The starting design was a nanobody of 113 residues, modelled against an EfeO-type cupredoxin-like domain-containing protein from the Terrabacteria group. It sat across a patch of strands and loops, touching the target with all three CDRs and a little of its framework. The structures and every effect on binding described here were computed, and none was measured in a laboratory.

Target sequence: MSPAQRVPLRAAATAGCAVLVLASCTNTQASINRRPQGGTATASAVDGLQQIIVKTGDTYRFDPATIIVHPGRVRVVLINTGKGAPHNWTLRGDAIGLGTPLASSGQTKTATFDAPAPGHYTVVCTIHEKQGQTGQLVVLKN

Starting nanobody: QVQLQESGGGLVQPGGSLRLSCAASGTFDSEGQLGWYRQAPGKERELVASIYGDGDTQYAESVEGRFTISRDNVKNTLYLQMNSLKPEDTAMYYCRDFFSRSWGQGTQVTVSS

Modelled complex:
């Protein structure tokens, strides 16, 4: 190990330590908002009912984040596997208002509805949208 | 096709109570979500309260503790009990059946001294 590494500590510490300290000072909100969005799943059809299980919790994310359905009846099963905040699964939009109730830690809540017209719909948790808790419902043409 | 008819609106003083009703022409879906929305002049229509097939309820923060949503599956009717009314509750109130995506025509609630 070279003694020369000790001398750069002063110069690198000025720039590197400030960067590390500033990284630790990044607001928890910003860190949560940069977390990767989850995956995609297609609903399983059972006797004409498309059911999808969505997990959520302390990461403030939906797993899967994107849900693909066909026209017809849909049931979303939201499971809060976290130990902290409640979450819900709702379609954003003042006129639609489709979604689950808030699921507290360890709770499971459901939403059952006819799929809206084919297209892409933004999903949010109504209390955590600013924390980046978002997803999609994709309704296929058939 | 479900047709929805709201009633029970009116003029009331602050602190007063009203009970809104929403009668349906057909049967509500037993698993379907039902809800009340409101729209004040110049504002977007907002969800006030929802009730789910399993009896779970959800309220806007501004009305929680003051409003109670309920449903009577025998009479095929949705209710909104509104207590401790405030001027900010003044709006046209609409019933919605989320399963069929039907809306009612609305009933006016006015809270004014």
């Amino acid at each position: 190990m070279s003694p020369a590494q000790r001398v750069p500590l002063r110069a690198a510490a000025t720039a590197g330590c400030a960067v590390l300290v500033l990284a630790s000072c990044t607001n928890t909100q910003a860190s949560i908002n940069r977390r990767p969005q989850g995956g995609t799943a297609t609903a399983s059809a059972v006797d004409g009912l498309q059911q999808i299980i969505v997990k959520t919790g302390d990461t403030y994310r939906f797993d899967p984040a994107t849900i693909i359905v066909h026209p017809g009846r849909v049931r979303v099963v939201l499971i809060n596997t976290g130990k902290g905040a409640p979450h819900n699964w709702t379609l954003r939009g003042d006129a639609i208002g489709l979604g689950t109730p808030l699921a507290s830690s360890g709770q499971t809540k459901t939403a059952t509805f006819d799929a809206p017209a084919p297209g892409h719909y933004t999903v949010v948790c109504t209390i955590h949208e600013k924390q980046g808790q978002t997803g999609q419902l994709v309704v296929l043409k058939n | 096709q479900v047709q929805l008819q709201e009633s029970g609106g009116g003029l009331v003083q602050p602190g007063g109570s009203l009970r809104l009703s929403c009668a349906a022409s057909g049967t509500f879906d037993s698993e379907g979500q039902l809800g009340w929305y409101r729209q004040a002049p110049g504002k977007e229509r907002e969800l006030v309260a929802s009730i789910y097939g399993d009896g779970d309820t959800q309220y806007a923060e501004s009305v929680e503790g003051r409003f109670t949503i309920s449903r009577d599956n025998v009479k095929n009717t949705l209710y909104l009990q509104m207590n401790s009314l405030k001027p900010e509750d003044t709006a046209m109130y609409y019933c919605r059946d989320f399963f069929s995506r039907s809306w009612g025509q609305g009933t006016q609630v006015t809270v004014s001294s």

Residues are numbered sequentially along each chain, without an antibody numbering scheme. In CDR1, the binder's D29 formed a salt bridge with the target's R73, while E31 paired with the target's R73 and R75 and rested on T112. The binder's Q33 hydrogen-bonded to the backbone of the target's G97 and G99, and framework residue Y37 to that of I96.

In CDR2, Y52 lay against the target's T100 and P101, and D56 touched that proline while pairing with the target's K109. In CDR3, F98 covered the target's G97 and L98, F99 leaned on its R73 and D114, and R101 hydrogen-bonded to the backbone of D114. Each mutant was made from the best design so far, called the working design, and compared with it. All changes were to the binder.

The first mutant combined E31D and F98L and was a far better predicted binder. The shorter D31 kept the salt bridges to the target's R73 and R75 and the contact with T112. Leucine at 98 met the target's G97 and L98, as phenylalanine had. Since the partners were the same, the contacts did not explain the gain, and this pair alone could not show which change mattered. Both were carried forward.

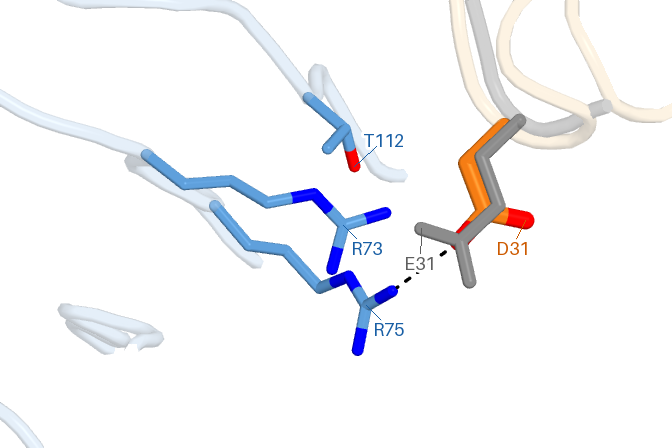
E31D beside the target's R73, R75 and T112, with the old side chain in gray, the new one in orange and target residues in blue. Only one of the repeated predictions is pictured each time, with dashes for its possible hydrogen bonds; the text follows the consensus of the predictions, so the two can differ.

D31T with Y52P was predicted to weaken binding greatly. The mutant had no reliable placement on the target, so its new contacts could not be read. Threonine lacks the charge with which D31 had engaged the target's arginines. Proline removed the ring that had lain on the target's T100 and P101, and it also restricts the backbone. Either change could have been responsible.

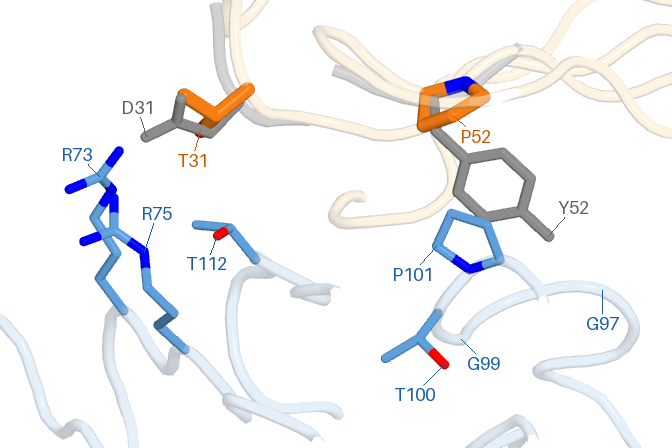
D31T and Y52P, laid onto the earlier design's pose, near the target's R73, R75, T100 and P101.

D56V, alone in CDR2, gave a much poorer predicted binder, again without a dependable pose. The aspartate had both touched the target's P101 and paired with K109. Valine could in principle lie against a proline, but it offers nothing to a lysine's charge, so the lost salt bridge was a likely cause.

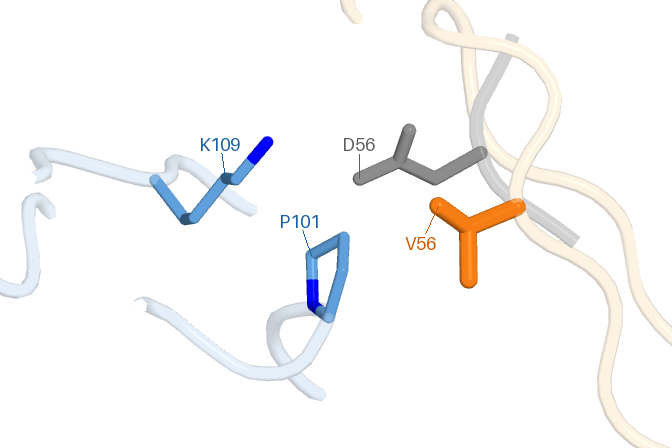
D56V with the target's P101 and K109.

Y52F left predicted binding about the same. Phenylalanine rested on the target's T100 and P101 just as tyrosine had, which suggested that the ring made the contact and the hydroxyl added little. The working design kept its tyrosine.

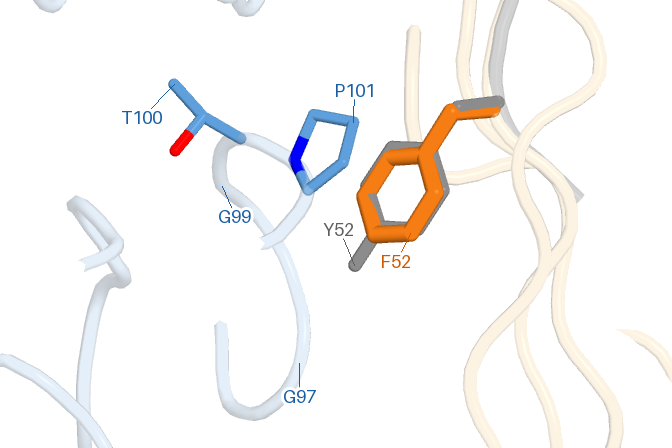
Y52F next to the target's G97, G99, T100 and P101.

Together, D54A, D56S and F99W were predicted to weaken binding sharply. In the working design, both D54 and D56 paired with the target's K109. The binder's F99 lay against the target's R73, T112, F113 and D114, with a hydrogen bond between its backbone and that of D114. The mutant, whose position was uncertain, had lost both acids and carried a larger ring at 99. The loss of charge agreed with D56V, but tryptophan could not be judged separately.

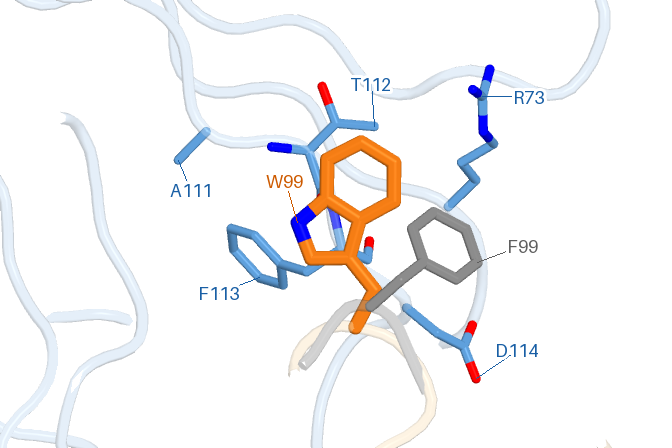
F99W, overlaid on the earlier design's pose, among the target's R73, T112, F113 and D114.

The mutant carrying D29H, Y52F and S100T was a better predicted binder. H29 only grazed the target's R73, where D29 had formed a salt bridge, and the binder's D31 also lost its link to that arginine. F52 stayed on the target's T100 and P101. In CDR3, threonine at 100 brushed the target's D114, where serine had made no consistent contact.

These contacts did not account for the improvement, though they suggested that salt bridges to R73 were dispensable. Y52F had been neutral alone, so the gain may have come from the other changes or from the combination. All three entered the working design.

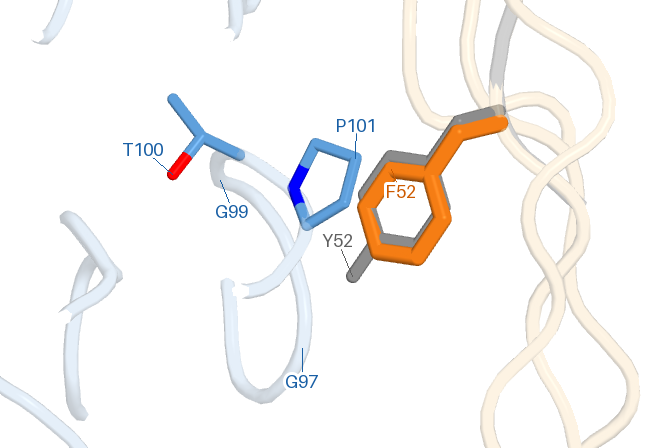
Y52F in the triple mutant, with the target's G97, G99, T100 and P101.

Pairing Q33H with L98I produced a far poorer predicted binder, with no trustworthy pose. Glutamine's flexible amide had reached the backbone of the target's G97 and G99, and a histidine ring may not reproduce that geometry. The binder's L98 had rested on the target's own L98. Isoleucine is similarly hydrophobic but branches nearer the backbone, which could alter the fit. The two effects could not be separated.

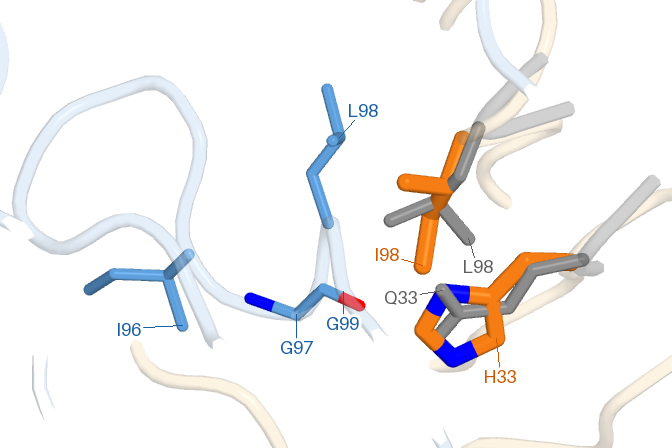
L98I and Q33H along the target's I96, G97, L98 and G99.

D54W, F99S and R101I in combination were expected to weaken binding severely. The changes removed an acid that had paired with the target's K109, the ring that had spanned its R73 and T112 to D114, and an arginine that had hydrogen-bonded to the backbone of its D114 and A115 while leaning on P116. With so much altered and no clear pose, no single change could be blamed.

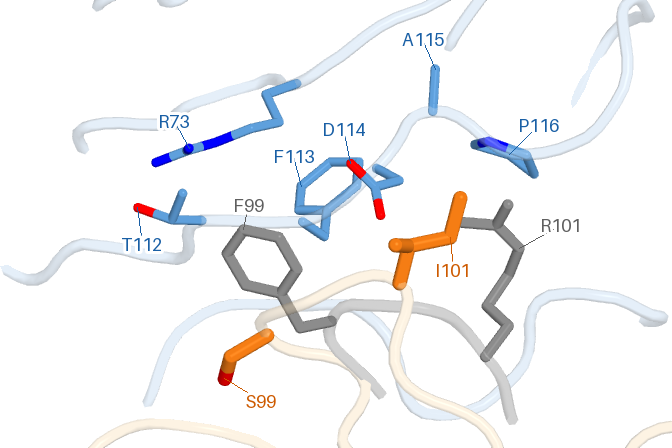
F99S and R101I near the target's R73, T112, F113, D114, A115 and P116.

L98F, which restored the starting residue, was by itself a much poorer predicted binder. The ring touched the target's G97 as well as L98, whereas leucine in this working design touched only L98. Elsewhere in CDR3, however, the binder's R96 lost its hydrogen bond to the backbone of the target's D94. The bulkier ring may have shifted the way the loop seated, so wider contact at one position did not mean a better fit. This also suggested that F98L had contributed to the first mutant's gain.

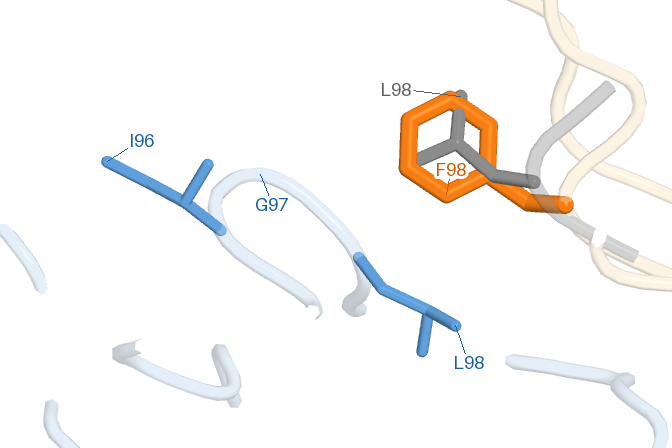
L98F against the target's I96, G97 and L98.

Predicted binding weakened greatly with F52N and Q58V, both in CDR2, and the complex could not be modelled with confidence. F52 had lain on the target's T100 and P101, while Q58 had only skimmed its N88, P101 and L102. Replacing the ring with a small polar amide seemed the likelier cause, although valine's part remained unknown.

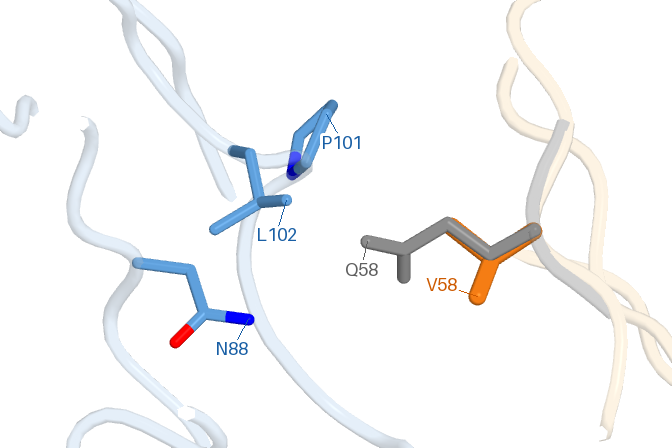
Q58V, placed on the earlier design's pose, near the target's N88, P101 and L102.

The CDR3 mutant with L98F, F99T and R101K was a far poorer predicted binder and found no convincing position. L98F had already been costly alone. In addition, threonine offered much less surface than F99 had to the target's R73 and T112 to D114, and lysine lacked the group with which arginine had bonded to the target's backbone. Whether those two changes added to the harm was unclear.

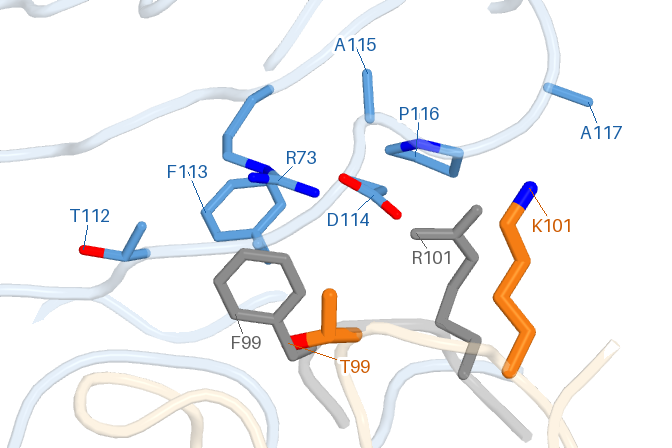
F99T and R101K, superimposed on the earlier design's pose, with the target's R73, F113, D114, A115 and P116.

L98P with F99Y was also predicted to weaken binding by a wide margin, leaving the pose in doubt. Proline took away the leucine that had met the target's L98. It may also have bent the chain just before position 99, whose backbone had bonded to the target's D114. Tyrosine added only a hydroxyl, but its effect could not be read apart from proline's.

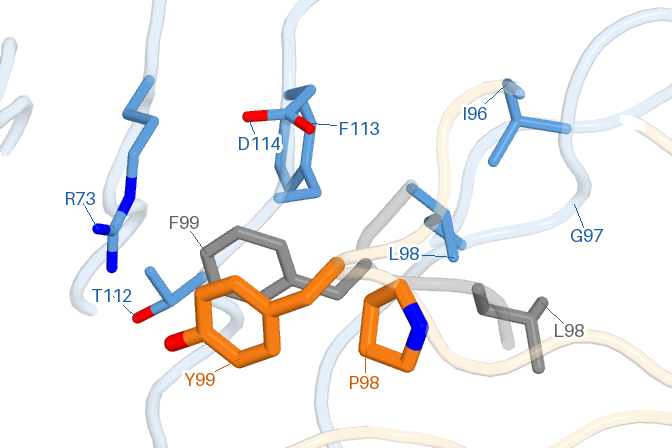
F99Y and L98P near the target's R73, G97, L98, F113 and D114.

R96K made a poorer predicted binder. Arginine had hydrogen-bonded to the backbone of the target's D94, whereas lysine made only glancing contact with its A95 and I96. A new hydrogen bond from the binder's D31 to the target's T112 did not make up the difference. Because the positive charge was kept, arginine's reach and hydrogen-bonding geometry were probably what counted.

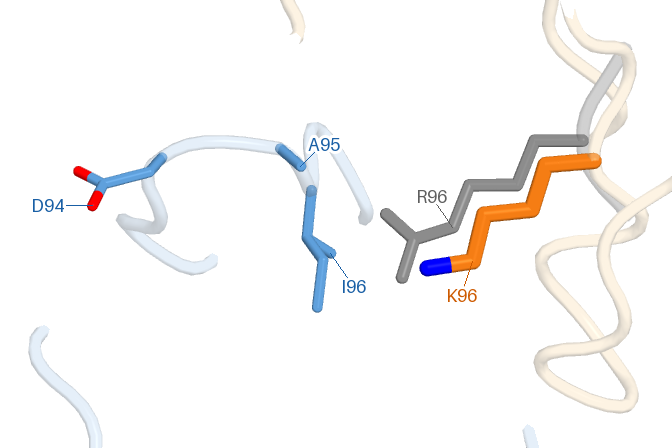
R96K beside the target's D94, A95 and I96.

R101M was predicted to strengthen binding. Arginine had bonded to the backbone of the target's D114 and A115 and rested on P116. Methionine gave up those hydrogen bonds, kept the contact with P116 and added one with the target's A95. Alanine and proline present nonpolar surfaces, which probably suited a flexible, uncharged side chain. The working design took on M101.

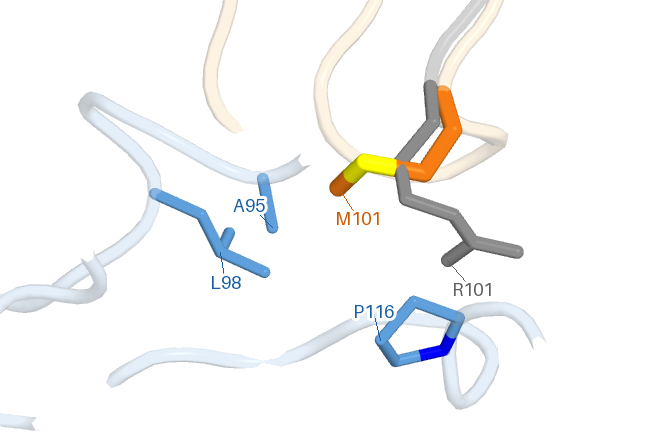
R101M with the target's A95, L98 and P116, the old binder laid onto the new pose.

Combining Q33W, Y59V and R96H gave a far poorer predicted binder that could not be placed reliably. The changes replaced the glutamine that had held the backbone of the target's G97 and G99 and the arginine that had reached D94. Losing those hydrogen bonds was a plausible cause. Y59 in CDR2 had made no regular contact with the target, though it could have supported the nanobody's fold.

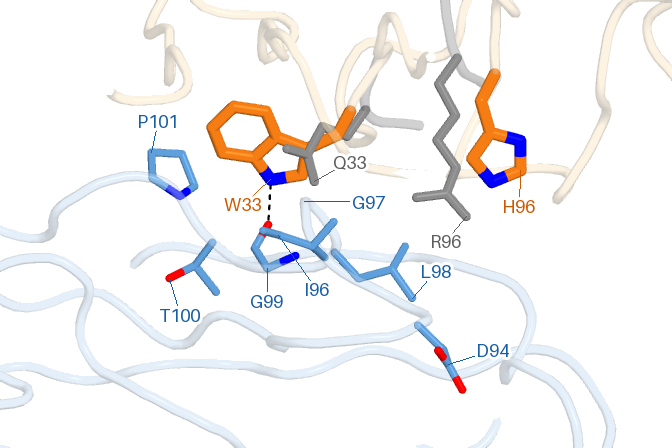
Q33W and R96H along the target's loop from D94 to P101.

G32D with L98W was expected to weaken binding greatly, and no firm pose emerged. G32 in CDR1 had lightly touched the target's T112, and aspartate added bulk and charge there. Tryptophan put a large ring where leucine had met the target's L98. Crowding at 98 would fit the result with phenylalanine, but G32D may have shared the blame.

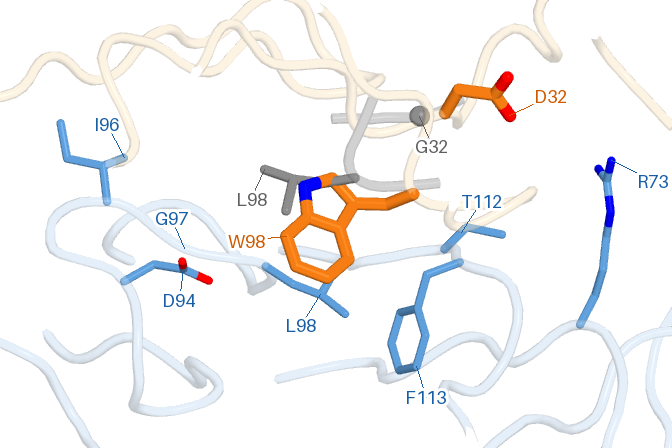
L98W and G32D near the target's I96, G97, L98, T112 and F113.

F99R, on its own, was a poorer predicted binder. Arginine kept the backbone hydrogen bond to the target's D114, still lay against R73, T112 and F113, and gained a salt bridge with D114. It also brought its positive charge close to the target's R73. That repulsion, perhaps with the loss of the ring, appeared to outweigh the new salt bridge.

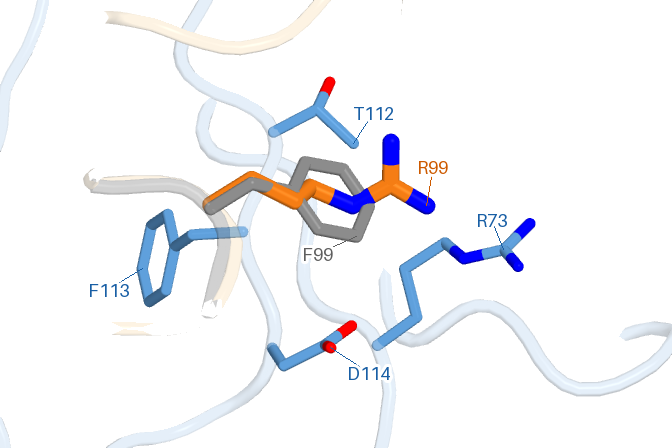
F99R among the target's R73, T112, F113 and D114.

F52L, D54Y and L98I together were predicted to weaken binding substantially, with no credible pose to inspect. The mutant lacked the ring that had covered the target's T100 and P101 and one of the acids facing its K109, and it had a differently branched side chain opposite the target's L98. None of these changes was tested alone, so their shares stayed unknown.

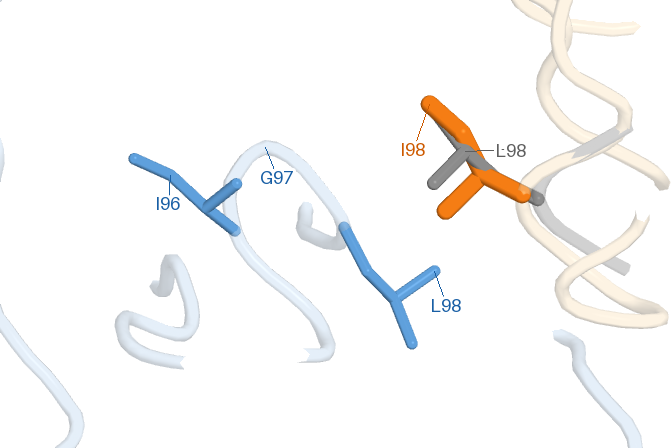
L98I, set onto the earlier design's pose, beside the target's I96, G97 and L98.

The best design overall was the working design reached with R101M. It differed from the start by D29H, E31D, Y52F, F98L, S100T and R101M, and it was a far better predicted binder with a confidently modelled interface.

Final nanobody: QVQLQESGGGLVQPGGSLRLSCAASGTFHSDGQLGWYRQAPGKERELVASIFGDGDTQYAESVEGRFTISRDNVKNTLYLQMNSLKPEDTAMYYCRDLFTMSWGQGTQVTVSS

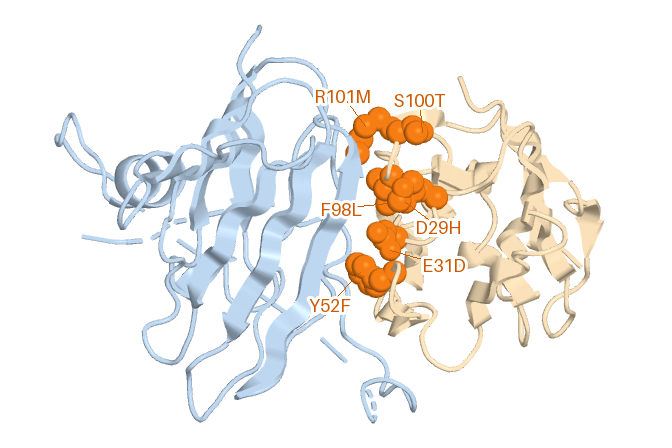
The whole final complex, with the target in pale blue, the binder in pale orange and the side chains that differ from the start as orange spheres.

For this target, the predictions favored a binder that joined nonpolar packing to hydrogen bonds with an exposed loop backbone. The binder's Q33 held the backbone of the target's G97 and G99, Y37 that of I96, and R96 that of D94, where even lysine was a poorer substitute. Y37 was never varied, and Q33 only alongside other changes. For packing, the predictions favored phenylalanine or tyrosine at 52 against the target's T100 and P101, leucine at 98 against its L98, phenylalanine at 99 across its R73 and T112 to D114, and methionine at 101 against its A95 and P116.

The favored design also set acids against the target's basic residues, with D31 facing R75 and both D54 and D56 facing K109. The evidence was most direct for D56, and salt bridges to R73 appeared optional. The predictions argued against removing the acid at 56, putting a bulky ring at 98, or placing a positive charge at 99 beside the target's R73.